Interviewer: This site asks a binder to satisfy the backbone hydrogen bonds of a strand while covering hydrophobic side chains interspersed with charges. The target is a HicB-like antitoxin domain-containing protein from Microvirga aerophila.

The target sequence is: METIRLIVEKITLGEETAARVWSPDCSGLGIIAKSHEEAVTLANRAVADLRKSRGQDRPYETVVLRSTSDLSRRRRPGPQPLHR

The starting 72-residue minibinder is: SVEREVERIMLKMLFYWERNIKKDPRAVREKTREYIREIREILRAAGIPDAAQRFVVNPKAGSIALYFLDPQ

Predicted structure:
């Protein structure tokens, strides 16, 4: 059983906030959504799609981890377009 | 950084939808195409071809995914 961590963070642009999802266990994943629920929903679908496209057929589960952070306290990578 | 600039554009897109989806859905479709084109140009300049990029956009639900078929 493989565990895929989905890291959900609050991010801001000006006065507006959103949810970001990334994963240390599933590279190349980037999600932005207006709510936590929508972010997690799309992230689960994206993980399934990425694993299928990569031929990763081992059983897995996703675990949602909330991070209470802002950009001023620590840096998180955004969507992972360059991790090749 | 490319990641930061792409994320910034994705956030602009999300908030444009929030403000405009109900009053002008045609403008939302047009602006979304423009934002995606802008992101694709940045990614191509960084060596990521369009074929490796997967976008999922849900303007009414308010979510965007960009993920890459070539794992690191």
């Amino acid at each position: 059983m493989e565990t895929i961590r989905l890291i959900v963070e609050k991010i801001t642009l000006g006065e507006e906030t959103a949810a970001r999802v990334w994963s240390p266990d599933c590279s190349g994943l980037g999600i932005i959504a207006k709510s936590h629920e929508e972010a997690v929903t799309l992230a689960n679908r994206a993980v399934a799609d990425l694993r299928k496209s990569r031929g990763q057929d081992r059983p897995y589960e996703t675990v949602v981890l909330r991070s209470t952070s802002d950009l001023s306290r620590r840096r998180r990578p955004g969507p992972q377009p360059l991790h090749r | 950084s490319v990641e930061r600039e792409v994320e910034r554009i994705m956030l602009k897109m999300l908030f444009y939808w929030e403000r405009n989806i109900k009053k002008d859905p045609r403008a939302v479709r047009e602006k979304t195409r423009e934002y995606i084109r802008e992101i694709r140009e940045i990614l191509r300049a960084a060596g990521i071809p369009d074929a490796a990029q997967r976008f999922v956009v849900n303007p009414k639900a308010g979510s965007i995914a960009l993920y890459f078929l070539d794992p690191q």

Designer: Every structure and binding effect we discuss is computed, not measured. Each candidate is compared with the parent sequence, the best design so far, and its substitutions are kept only if it does better. Residues are the binder's unless I assign them to the target.

Interviewer: Is the E3K, G47Q candidate better, worse or the same for binding?

Designer: Worse, by prediction. E3, in the first helix, grazes target L82, whereas K3 has no stable contact. Loop position 47 has none before or after, so the contacts explain little.

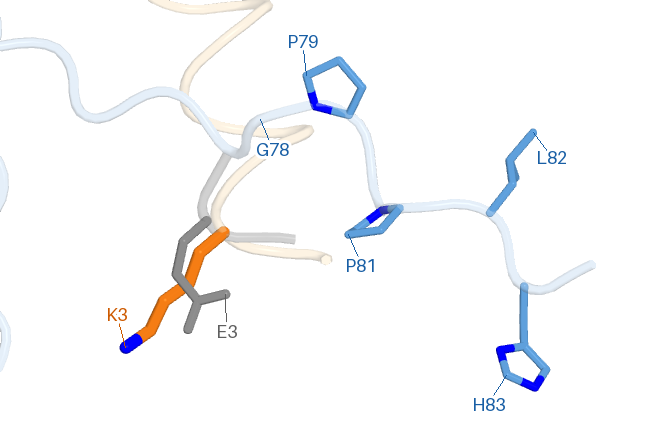
E3K is shown with target P79, P81 and L82, with the old side chain gray, the new one orange and target residues blue. Here and below, any dashes link polar atoms that lie close in one sampled model; some don't hold up in repeat predictions, and the text doesn't count them.

Interviewer: Pick the word for binding with F15R and F68T: stronger or weaker?

Designer: Much weaker, in the model. F15, in the first helix, lies against target L13, E16, T17 and A18, while arginine only brushes L13. In the second strand, T68 keeps the backbone bond to target G28 but loses the ring's packing on target G28 and P81 and the bond to target R54. Losing either ring could be responsible.

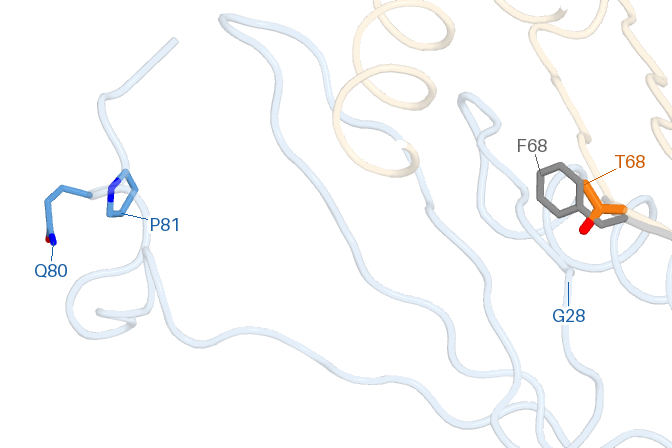
F68T is shown with target G28, Q80 and P81.

Interviewer: Do L14N and L69Y give better affinity than the parent sequence?

Designer: No, far poorer predicted affinity. Helical L14 rests on target A33, whereas asparagine just skims target K34. Loop residue Y69 gains a hydrogen bond to target D49 and closer packing on target L50 and S53. Perhaps the lost hydrophobic contact outweighs those gains.

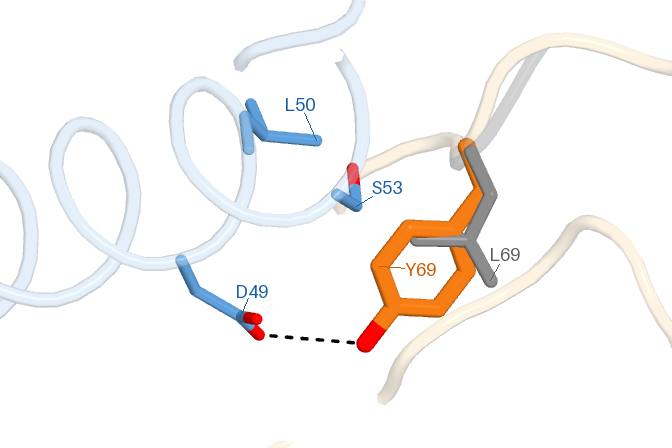
L69Y is shown with target D49, L50 and S53.

Interviewer: Should I worry about binding with I48L and A61G?

Designer: Yes, it is predicted to worsen greatly. In the parent sequence, these loop residues touch target L82 and E38, respectively. The candidate cannot be placed reliably on the target, so its contacts are unknown. Glycine might loosen the turn before the second strand.

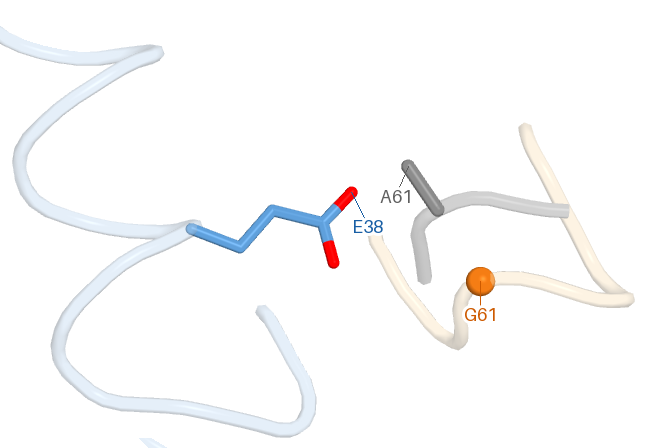
A61G is shown with target E38.

Interviewer: Is the V2A, L11A candidate better, worse or the same?

Designer: Worse, as computed. Position 2 makes no lasting contact either way. L11 reaches from the first helix to target I11, L13 and I32, which alanine scarcely meets. Poorer coverage of that hydrophobic patch is the likely cost, despite new packing between A65 and target I31.

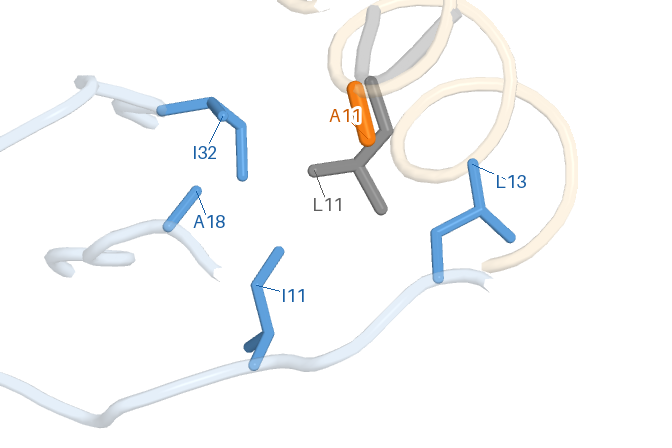
L11A is shown with target I11, L13, A18 and I32.

Interviewer: Stronger or weaker with E7R and L69K?

Designer: Weaker, the prediction says. Helical E7 forms a salt bridge with target R20, and arginine puts a like charge there instead. That repulsion may hurt, although E3 takes up a bridge to target R20, and K69 gains packing on target S53 and a backbone hydrogen bond to target R54.

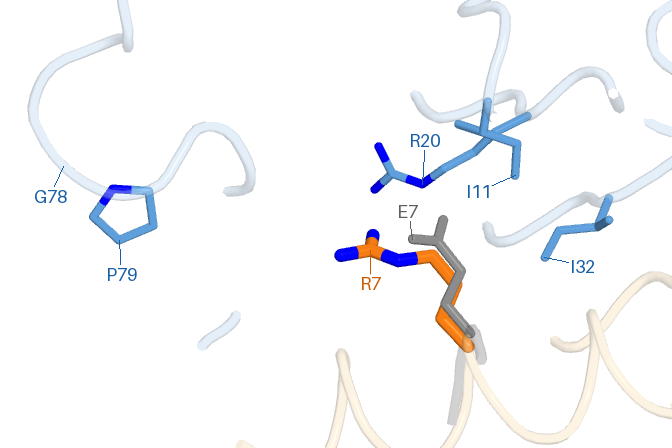
E7R is shown with target I11, R20 and I32.

Interviewer: Do P49Y and I64Y improve affinity?

Designer: No, modelled affinity is far poorer. Loop position 49 stays out of steady contact. I64 pairs its backbone with target I32, a bond that tyrosine loses, and L14, F15 and V56 lose contacts too. I infer that the bulkier ring disturbs how the second strand sits.

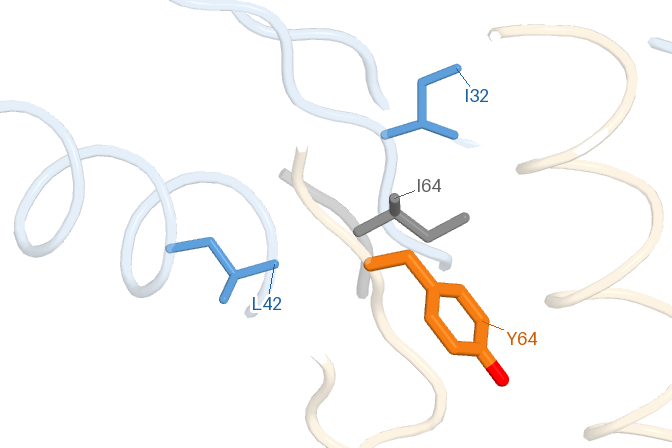
I64Y is shown with target I32 and L42.

Interviewer: Are E7Q and F68I cause for concern?

Designer: Yes, binding is expected to worsen. Q7 reduces the salt bridge with target R20 to a hydrogen bond and no longer rests on target I32. I68 preserves the backbone bonds but gives up packing against target G28 and P81. Either loss could contribute.

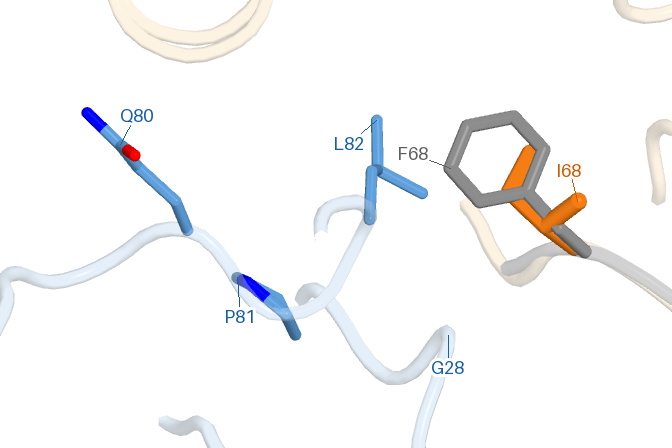
F68I is shown with target G28, Q80, P81 and L82.

Interviewer: With E3N and R54Q, is binding better, worse or the same?

Designer: Predicted to be worse. N3 loses a glancing contact with target L82. The binder's R54, in its first strand, forms a salt bridge with target D49, while glutamine finds no stable partner. The lost charge pair is a plausible cause, though position 3 may also matter.

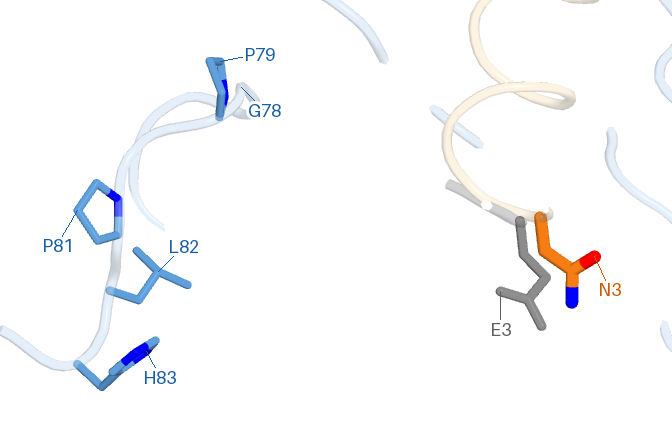
E3N is shown with target P79, P81 and L82.

Interviewer: Which word fits F15Y with I48E, stronger or weaker?

Designer: Much weaker, by computation. No dependable bound arrangement emerges, so any reason is tentative. Tyrosine adds a hydroxyl to the ring that meets target L13 and A18, and glutamate puts charge where isoleucine meets target L82. Both could be costly to shield from water.

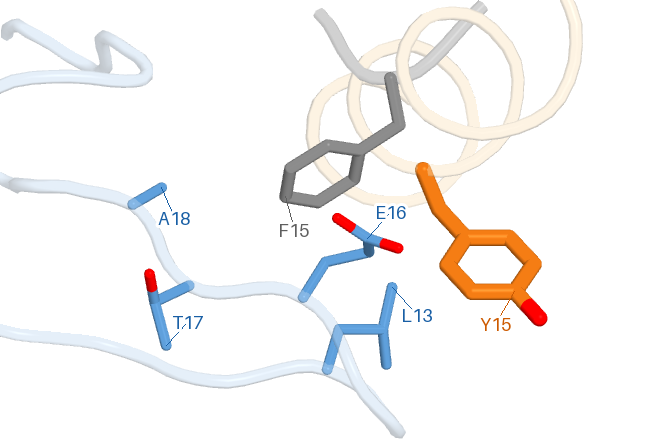
F15Y is shown with target L13, E16, T17 and A18.

Interviewer: Does the V2I, L66S candidate have better affinity?

Designer: No, its predicted affinity is far poorer. Position 2 still has no steady partner, and S66 keeps the strand's backbone bond to target G30. Elsewhere, E7 and F15 lose some packing while M10 and A65 gain some. Leucine may support the binder's shape, but its direct contacts don't explain the drop.

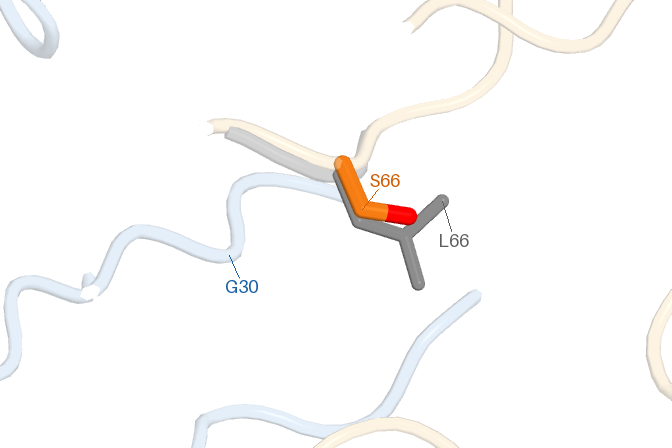
L66S is shown with target G30.

Interviewer: Should E7V with Y67S worry me?

Designer: No, modelled binding is about unchanged, so the parent sequence stays. V7 loses the bridge to target R20. In the second strand, S67 still touches target L50 but loses tyrosine's contacts with target A46 and D49, including the hydrogen bond. A new bridge from E3 to target R20 may compensate, and neither original side chain looks indispensable.

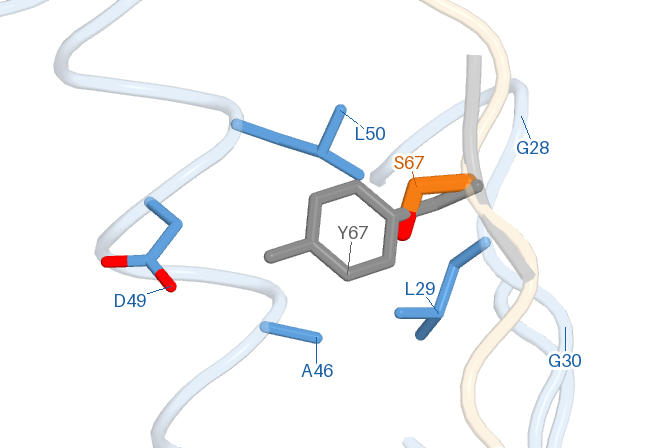
Y67S is shown with target A46, D49 and L50.

Interviewer: Is the F15T, P49Q candidate better, worse or the same?

Designer: Far worse, in the prediction. Threonine only brushes target L13, where phenylalanine spans target L13, E16, T17 and A18, and neighbouring L14 loses its contact with target A33. Position 49 has no lasting partner either way, so the missing ring is the likelier explanation.

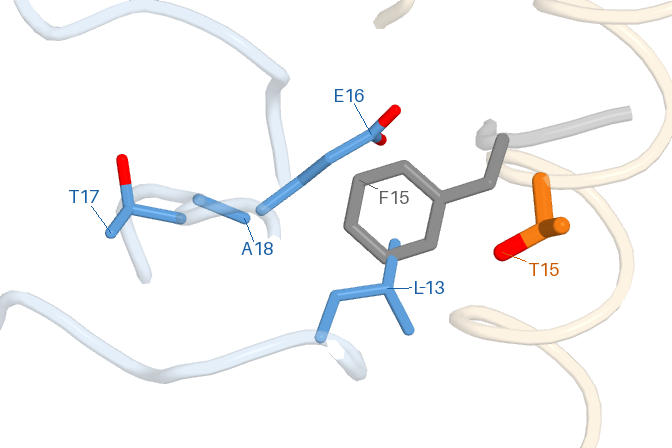
F15T is shown with target L13, E16, T17 and A18.

Interviewer: Stronger or weaker with N58E and Y67M?

Designer: Stronger, by prediction, and this candidate becomes the parent sequence. N58, in the first strand, only grazes target E38 and L42, whereas glutamate forms a salt bridge with target R45. Methionine gives up the hydrogen bond to target D49 but still covers target A46 and L50, which suit a flexible nonpolar chain. The new bridge plausibly helps, though the two effects can't be separated.

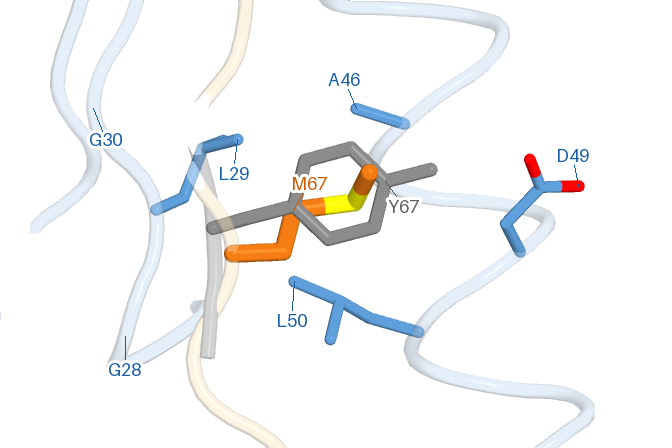
Y67M is shown with target A46, D49 and L50.

Interviewer: Do M67H and F68N give better affinity than this new parent sequence?

Designer: No, far poorer affinity, as modelled. In the parent sequence, M67 covers target A46 and L50, and F68 lies against target G28 and L82. The candidate has no trustworthy placement, so I can't describe its contacts. Two more polar side chains may be a poor match for this largely nonpolar surface.

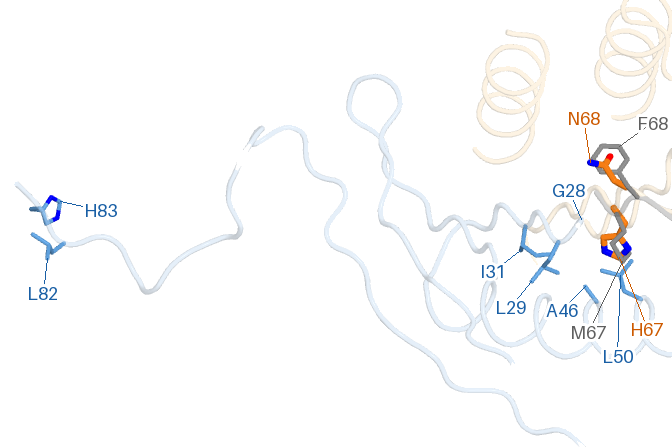
M67H and F68N are shown with target G28, A46, L50 and L82.

Interviewer: I'm worried E30R and S63A might wreck binding. Should I be?

Designer: No, they are predicted to enhance it, and both join the parent sequence. Position 30, in the second helix, makes no sustained contact before or after. In the second strand, A63 rests on target A33 and L42, just as serine does. Dropping a hydroxyl may suit those nonpolar neighbours, but the contacts don't reveal which substitution helps.

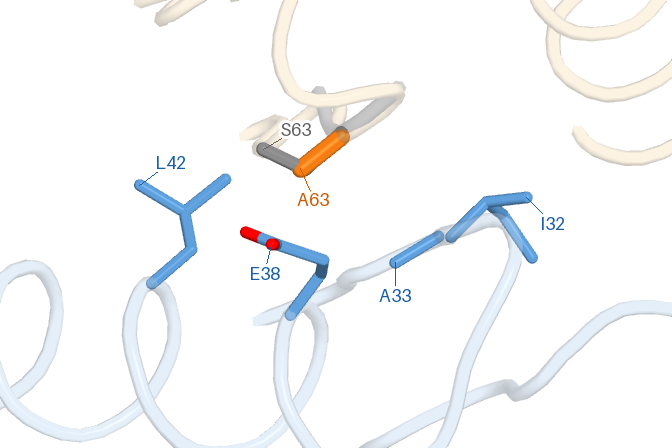
S63A is shown with target I32, A33, E38 and L42.

Interviewer: With E5R and F68I, is binding better, worse or the same?

Designer: About the same, by computation, so neither is kept. Helical position 5 has no stable partner either way. I68 retains its backbone bonds and its packing on target G28 but loses target P79, Q80 and P81, while E3 loses contact with target Q80. The ring seems replaceable in this setting, although the earlier candidate combining F68I with E7Q fares worse.

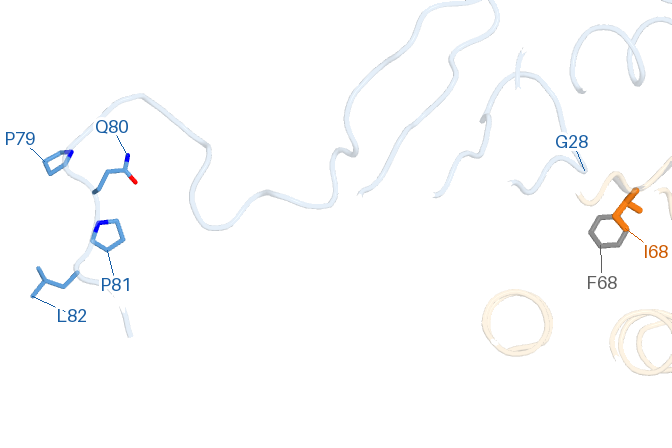
F68I is shown with target G28, P79, Q80 and P81.

Interviewer: Which design comes out best overall?

Designer: The one carrying E30R, N58E, S63A and Y67M. It is predicted to bind better than the starting design, and its interface is modelled with confidence.

Its sequence is: SVEREVERIMLKMLFYWERNIKKDPRAVRRKTREYIREIREILRAAGIPDAAQRFVVEPKAGAIALMFLDPQ

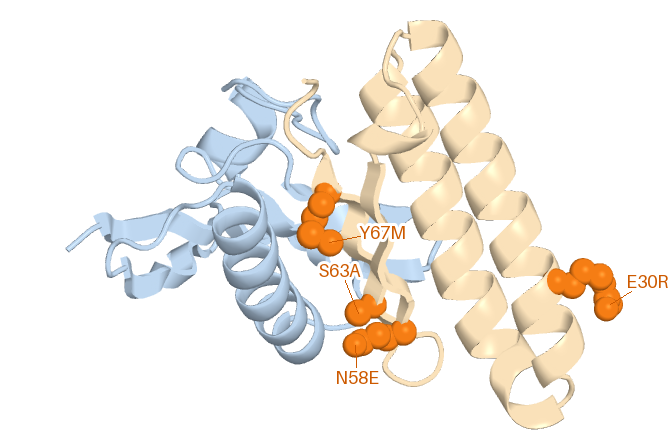
The whole final complex is shown with the target pale blue, the binder pale orange and the side chains of E30R, N58E, S63A and Y67M as orange spheres.

Interviewer: What does this target want from a binder?

Designer: The predictions favor a strand whose backbone, at G62, I64, L66 and F68, pairs with target K34, I32, G30 and G28. Its preferred side chains are nonpolar: alanines at 63 and 65 beside target L42, isoleucine at 64, leucine at 66, and methionine at 67 over target A46 and L50. Position 68 suits a sizeable hydrophobic residue, with isoleucine tolerated in one setting.

Alongside it, they favor a helix presenting M10, L11, L14 and F15 to the patch around target I11, L13, I32 and A33. At the edges, E7, R19, E58 and D70 pair with the opposite charges of target R20, E16, R45 and R54, though the bridge from E7 appears replaceable.

They disfavor candidates with small or polar residues at 11, 14, 15, 66 or 68, a bulky ring at 64, or a positive charge facing target R20. Loop residues I48 and A61 also look safest left alone. Because the substitutions come in pairs, each of these preferences remains an inference.